Nanobody variants against a DUF3310 domain-containing protein

A tryptophan marked the site addressed here, a mostly helical surface on a DUF3310 domain-containing protein from Hyphomicrobiales. Around it lay leucines and a phenylalanine, along with arginines and aspartates. The binder was a 124-residue nanobody.

Target sequence: MTHRHIDPKGWTLAKIDDVIGYGGLPAWLELRDAVRSDPNLLPKIRRIASHGTKHGEDIDAYRFWLNIADHLEGEHKAKAAPVGE

Starting nanobody: QVQLVESGGGLVQAGGSLRLSCAASRRTPIIYIMAWFRQAPGKEREFVAKIDIMLDTTTYGDSVKGRFTISRDKGKNTVYLQMDSLKPEDTAVYYCAAESPSRPPPPGGLPPYWGQGTQVTVSS

Predicted starting complex, target first:
């Protein structure tokens, strides 16, 4: 296994939790853009948001991001499918 | 409480243009949908335009498609309604409305936050 220098710019579970639970609209849009560029972030977002709806102080924000994750996943799947279905 | 402040209304000749602005006065709660509605005397309130900031989508009422454009200022909590090719039937009070994750409307329901309205009068 090859080790890399830890990139502080990466989307860790802790960073995603900070953005969803405490971020403003600009931080939320940055996370959305990151998911659009890398849909492999969706499992991390769903894990954080699911946990936050049970244990977070701002349950509405985490519930909202579960819905956003569904929409963004749908966008990605629509791009991969033939147009006209 | 979110406070929405409209501006830019006024009197204009048919065929003219106006630009309405709506600013949200606070950063919290997060406002991800902003919309315009209008109400003419003796008529029901009518949907005009909506922008979903999180999804980058816009929606227009049939009566204004092709003439009105909704947009936002990324650096401010401000949304604009550019109204071109105005007709006398566009005369109305125009209301800004908004949604946030903390107060989602029911499906098909109206947004929970509203401005005071701004008068647009289009003379023939």
């Amino acid at each position: 296994m090859t080790h890399r220098h830890i990139d502080p710019k990466g989307w860790t579970l802790a960073k995603i939790d900070d953005v969803i639970g405490y971020g403003g609209l600009p931080a939320w849009l940055e996370l959305r853009d990151a998911v659009r560029s890398d849909p492999n972030l969706l499992p991390k977002i769903r894990r954080i948001a699911s946990h936050g709806t049970k244990h977070g102080e701002d349950i509405d924000a985490y519930r909202f991001w579960l819905n956003i994750a569904d929409h963004l996943e749908g966008e990605h799947k629509a791009k991969a499918a033939p147009v006209g279905e | 409480q979110v406070q929405l402040v409209e501006s830019g209304g006024g009197l204009v000749q048919a065929g003219g243009s106006l630009r309405l602005s709506c600013a949200a006065s606070r950063r919290t709660p997060i406002i991800y949908i902003m919309a315009w509605f209008r109400q003419a005397p003796g008529k029901e309130r009518e949907f005009v335009a909506k922008i979903d900031i999180m999804l980058d989508t816009t929606t227009y009422g049939d009566s204004v498609k092709g003439r009105f454009t909704i947009s936002r200022d990324k650096g401010k909590n401000t949304v604009y309604l550019q109204m071109d090719s105005l007709k006398p039937e566009d005369t109305a009070v125009y209301y800004c409305a908004a949604e946030s994750p903390s107060r989602p409307p029911p499906p098909g329901g109206l947004p929970p936050y509203w401005g005071q309205g701004t008068q647009v009068t289009v003379s023939s």

Nothing was measured in the lab: all structures were predicted, and each effect was judged from the computed interface. Each variant carried one substitution and was compared with the template, the best design up to that point. Numbering ran sequentially along each chain and followed no antibody scheme.

1. The first substitution was M to I at position 54, in CDR2. The methionine lay against target W28, F64, W65 and I68, and its backbone hydrogen-bonded to target R32. The variant underperformed badly in silico, with no reliable binding pose. Isoleucine is shorter and branches next to the backbone, so it probably could not follow methionine's path among the aromatic rings.

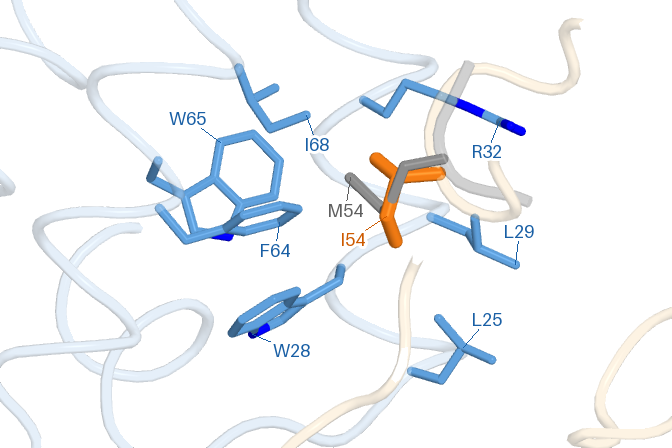
M to I at position 54 near target W28, F64, W65 and I68, with the old side chain in gray, the new one in orange and target residues in blue. These views use one predicted model apiece and draw its polar contacts as dashes; the text counts only contacts that most of the models share.

2. In CDR1, I to V at position 30 shortened a side chain that rested on target G24, L25 and W28. This was predicted to be deleterious. Valine kept those partners, while binder I53 reached target L25 and binder S102 reached target D60. The contacts did not explain the decline, though the smaller residue may have filled the space less completely.

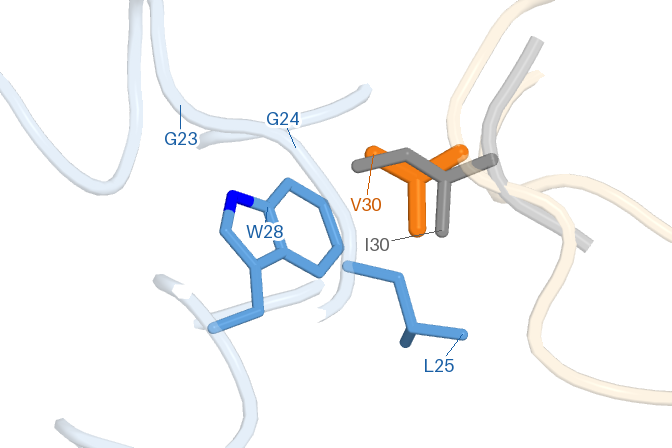
I to V at position 30, with target G23, G24, L25 and W28.

3. I to L at position 30 kept the size of the residue facing target G24, L25 and W28 but moved its branch point. The prediction was strongly deleterious, and the nanobody could not be placed with confidence. Taken with the valine result, this suggested that both the length and the shape of isoleucine mattered.

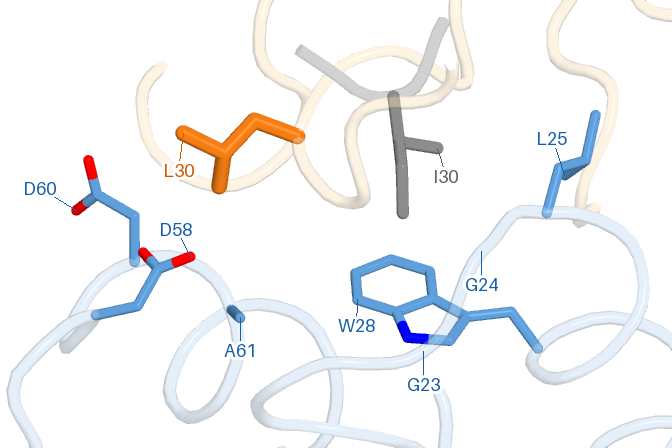
I to L at position 30, with nearby target residues including G24, L25, W28 and D60.

4. S to L at position 102, in CDR3, replaced a serine that only grazed target D60. The variant fell far short of the template in silico and yielded no dependable pose. A bulky nonpolar group was plausibly a poor neighbour for an aspartate, which needs water or polar partners.

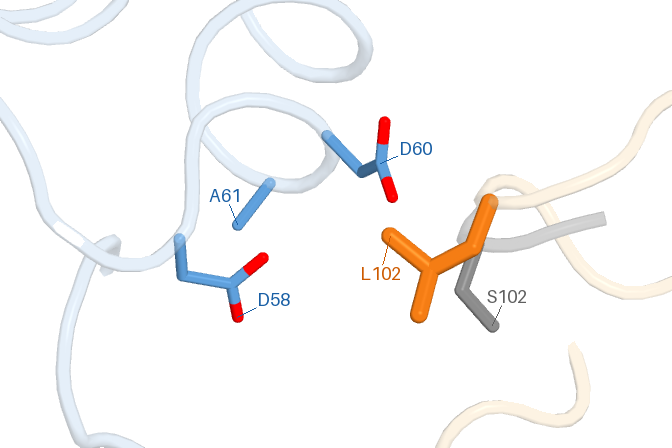
S to L at position 102, laid onto the template's pose beside target D58, D60 and A61.

5. Next door, P to I at position 101 removed a proline that sat against target W28 and F64. The variant underperformed in silico. Isoleucine retained both aromatic partners and also touched target D60 and A61, so wider contact was not enough. Proline's ring restricts the backbone and may have held CDR3 in a suitable shape.

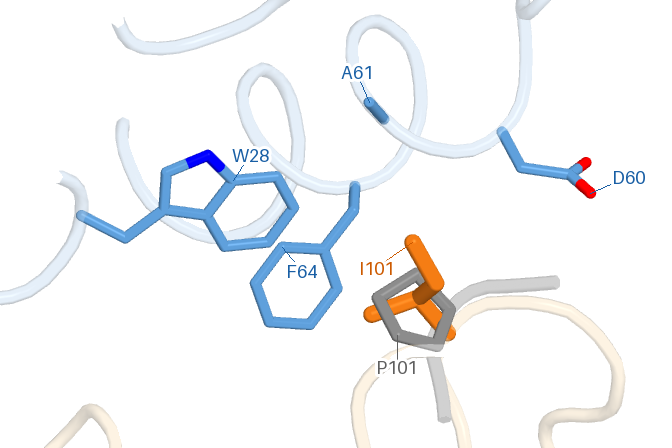
P to I at position 101, with target W28, D60, A61 and F64.

6. S to T at position 102 added a methyl group to the serine at the edge of target D60. The substitution was predicted to be deleterious. Threonine only brushed target D58 and D60, and binder R72 came close to the like-charged target R32. That repulsion may have contributed, and as with leucine, extra bulk beside the acidic patch seemed unhelpful.

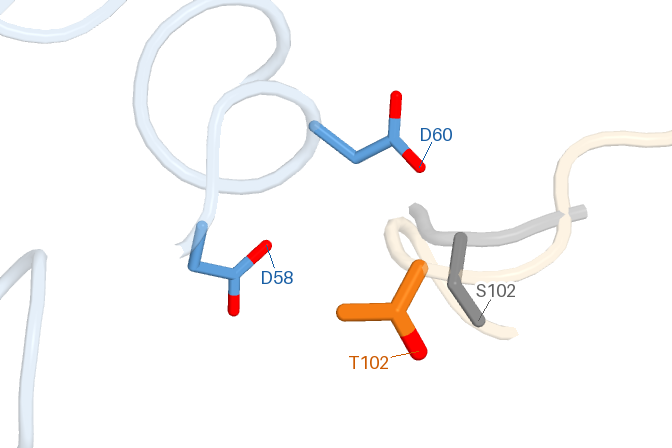
S to T at position 102, with target D58 and D60.

7. I to M at position 53 altered a CDR2 residue whose side chain met target L29 and whose backbone hydrogen-bonded to target R32. In silico, the variant underperformed. The hydrogen bond survived but the packing against L29 did not, suggesting that a compact, branched side chain covered this leucine better than a flexible one.

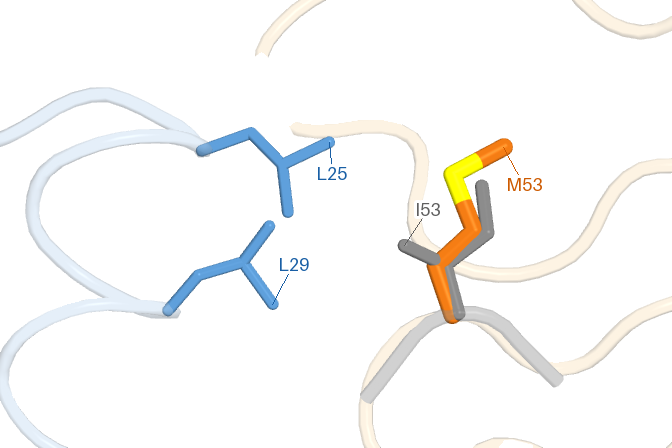
I to M at position 53, with target L25 and L29.

8. L to N at position 55 exchanged a CDR2 leucine that leaned on target H71 and made a backbone hydrogen bond to target R36. The change was predicted to be highly deleterious, and no trustworthy pose emerged. A short amide may have offered too little surface to lie against the histidine ring.

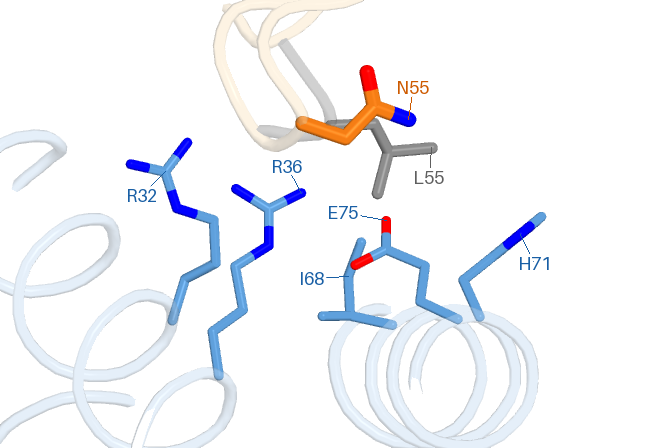
L to N at position 55, laid onto the template's pose near target R36, I68 and H71.

9. Y to F at position 32 removed the hydroxyl from a CDR1 tyrosine that touched target F64. The variant underperformed by a wide margin in silico, and its placement on the target became uncertain. The ring contact alone did not account for this. The hydroxyl may have helped to organize the nanobody's own loops.

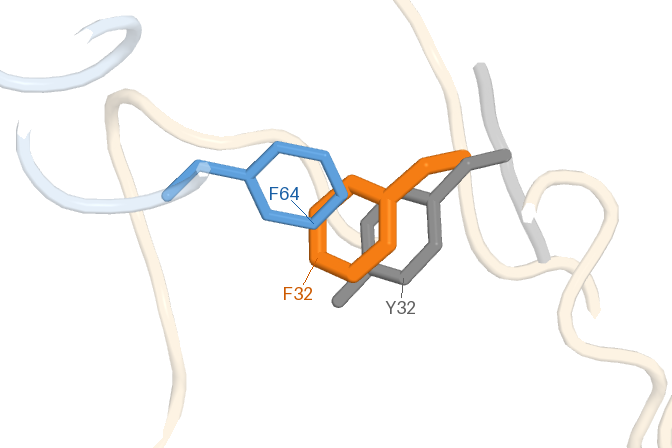
Y to F at position 32, with target F64.

10. L to F at position 55 put an aromatic ring in place of the leucine beside target H71 and R36. The predicted effect was severely deleterious, with no convincing pose for the complex. A large, wholly nonpolar ring may have fitted poorly at this partly charged edge of the site.

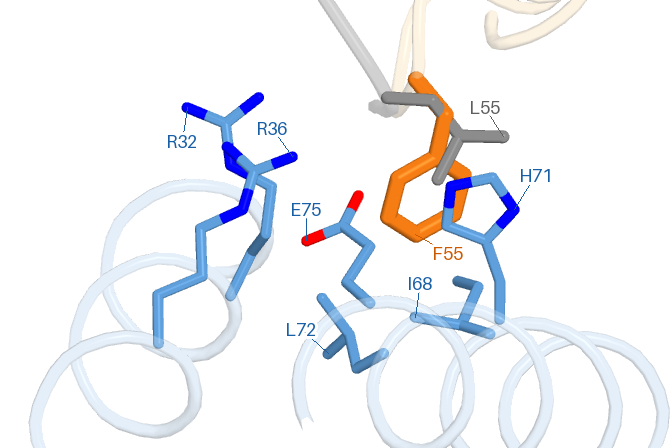
L to F at position 55, with surrounding target residues including R36, I68, H71 and E75.

11. L to M at position 55 offered an unbranched chain where leucine contacted target H71 and R36. This variant underperformed in silico. Methionine packed against target I68 and H71 but lacked the backbone bond to R36, and binder I53 picked up target L25. Meanwhile binder M54 slipped off target W28, a loss that may have outweighed the gains.

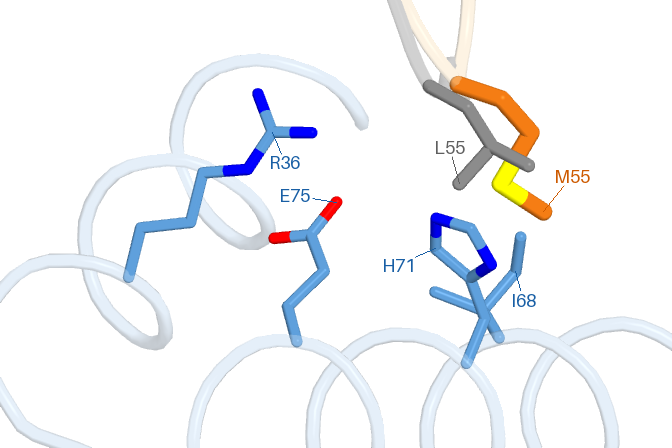
L to M at position 55, with target R36, I68, H71 and E75.

12. D to Q at position 56 neutralized a CDR2 aspartate that formed salt bridges with target R32 and R36. A strongly deleterious effect was predicted. Glutamine still lay against R32 and hydrogen-bonded to R36, but the salt bridges were gone. The neighbouring arginines apparently needed a negative charge, for which a neutral amide was a poor stand-in.

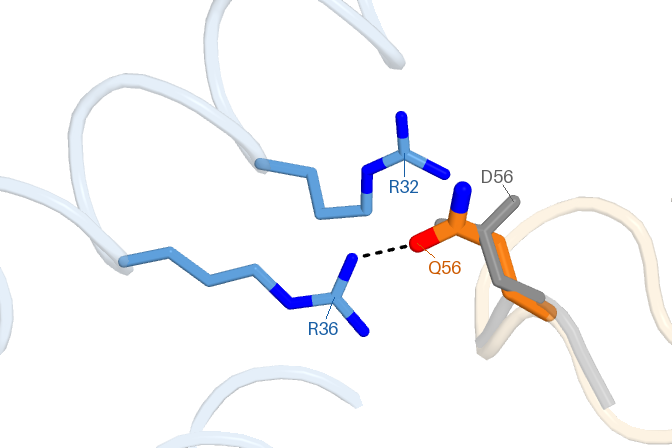
D to Q at position 56, with target R32 and R36.

13. I to L at position 31 changed a CDR1 residue that made only glancing contact with target L25. The variant outperformed the starting design in silico and became the template. Leucine had no consistent target contact, but binder I53 now met target L25 and binder S102 settled against target D60. The benefit was probably indirect, perhaps through loop shape. Those same contacts had appeared in variant 2, so they could not explain it alone.

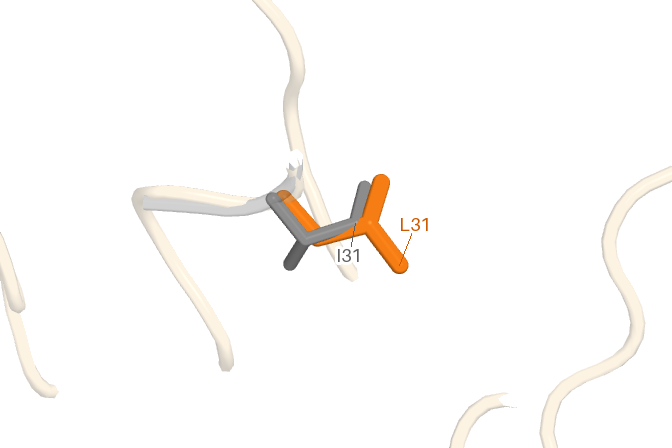
I to L at position 31, with no target residue near enough to be drawn.

14. On the template carrying L31, Y to G at position 32 deleted the side chain that rested on target F64. The variant underperformed heavily in silico and gave no credible pose. Glycine removed the ring and hydroxyl together, and probably loosened CDR1 as well.

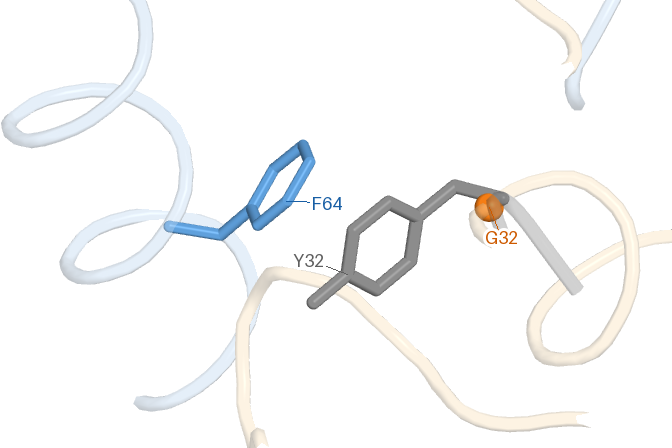
Y to G at position 32, laid onto the template's pose beside target F64.

15. L to H at position 55 replaced the leucine that packed against target H71 and bonded through its backbone to target R36. The substitution was predicted to be beneficial and joined L31 in the template. Histidine lost the R36 bond but lay against target I68 and H71, while binder M54 added target L29 and, unlike in variant 11, kept W28. A modest polar ring may have suited this edge, offering more packing surface than asparagine and less bulk than phenylalanine.

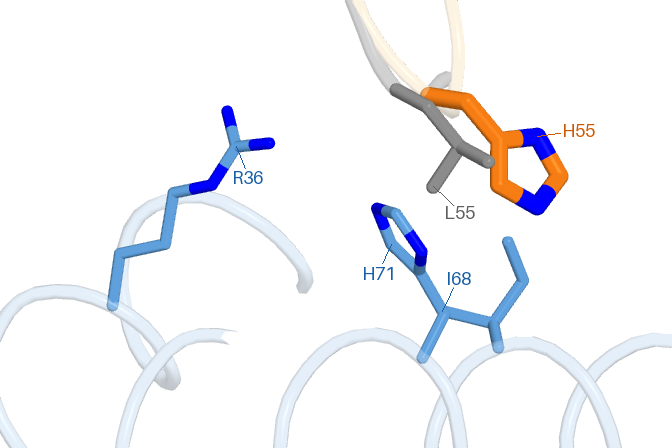
L to H at position 55, with target R36, I68 and H71.

16. With L31 and H55 in place, M to L at position 54 altered the residue spanning target W28, L29, F64, W65 and I68. The result was predicted to be very deleterious. Leucine kept W28, L29, F64 and the backbone bond to target R32, but no longer reached W65 or I68. As with isoleucine, a shorter, branched chain seemed unable to match methionine's reach.

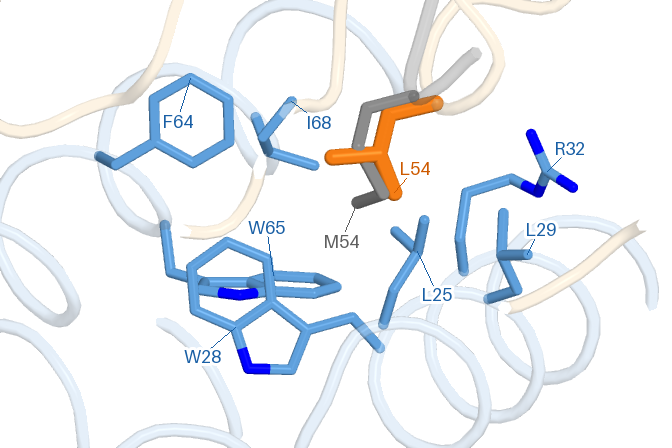
M to L at position 54, with surrounding target residues including W28, L29, F64, W65 and I68.

17. Y to G at position 32 was tried again, now alongside H55, removing the ring that contacted target F64. The variant greatly underperformed the template in silico. The pose shifted, leaving glycine scarcely in touch with F64 and binder I30 off target G24, L25 and W28. Binder R27 instead hydrogen-bonded to the backbone of target I20 and G21 and lay against target Y22, without making up the loss. The tyrosine thus appeared to help position CDR1 as a whole.

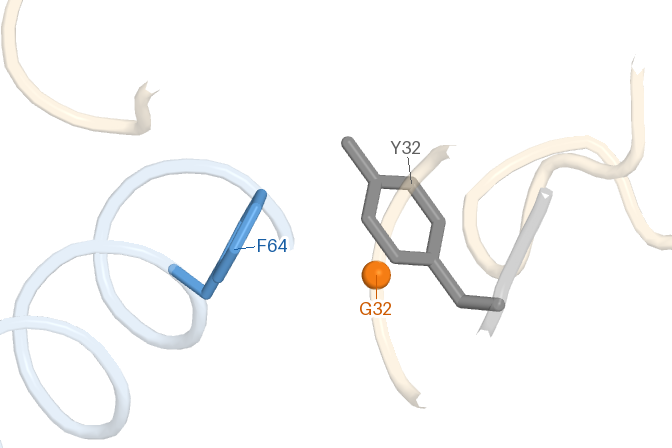
Y to G at position 32, shown beside target F64.

The best design overall was variant 15, which carried I to L at position 31 and L to H at position 55. It outperformed the starting nanobody in silico, and its interface was predicted with confidence.

Final nanobody: QVQLVESGGGLVQAGGSLRLSCAASRRTPILYIMAWFRQAPGKEREFVAKIDIMHDTTTYGDSVKGRFTISRDKGKNTVYLQMDSLKPEDTAVYYCAAESPSRPPPPGGLPPYWGQGTQVTVSS

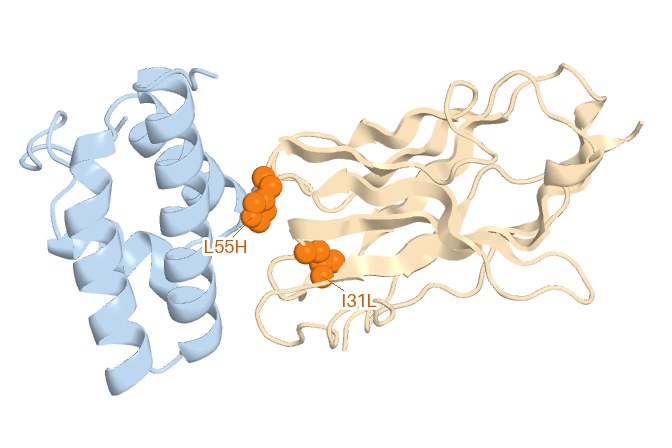
The whole final complex, with the target in pale blue, the nanobody in pale orange and the side chains that differ from the start as orange spheres.

The predictions favored close shape matching over the target's hydrophobic patch. Binder position 54 needed the long, unbranched methionine to span target W28, L29, F64, W65 and I68. Isoleucine was preferred at binder position 30, against target G24, L25 and W28, and at position 53, against target L25 and L29. Binder Y32, hydroxyl included, and the rigid P101 best covered target F64, with the proline also meeting W28.

Around that patch, the predictions favored an acidic residue at binder position 56 for target R32 and R36, histidine at 55 beside target I68 and H71, and a small serine at 102 next to target D60. Leucine was preferred at binder position 31, just off the interface. Framework K74 of the final nanobody formed a salt bridge with target D33 while lying near the like-charged R32, but it was never varied.

The changes to avoid, by these predictions, were branching at binder position 54, loss of the charge at 56, removal of the tyrosine's hydroxyl or ring at 32, added bulk at 102, and asparagine, phenylalanine or methionine at 55. Even conservative hydrophobic swaps in the core were disfavored, and new contacts did not reliably signal a better design.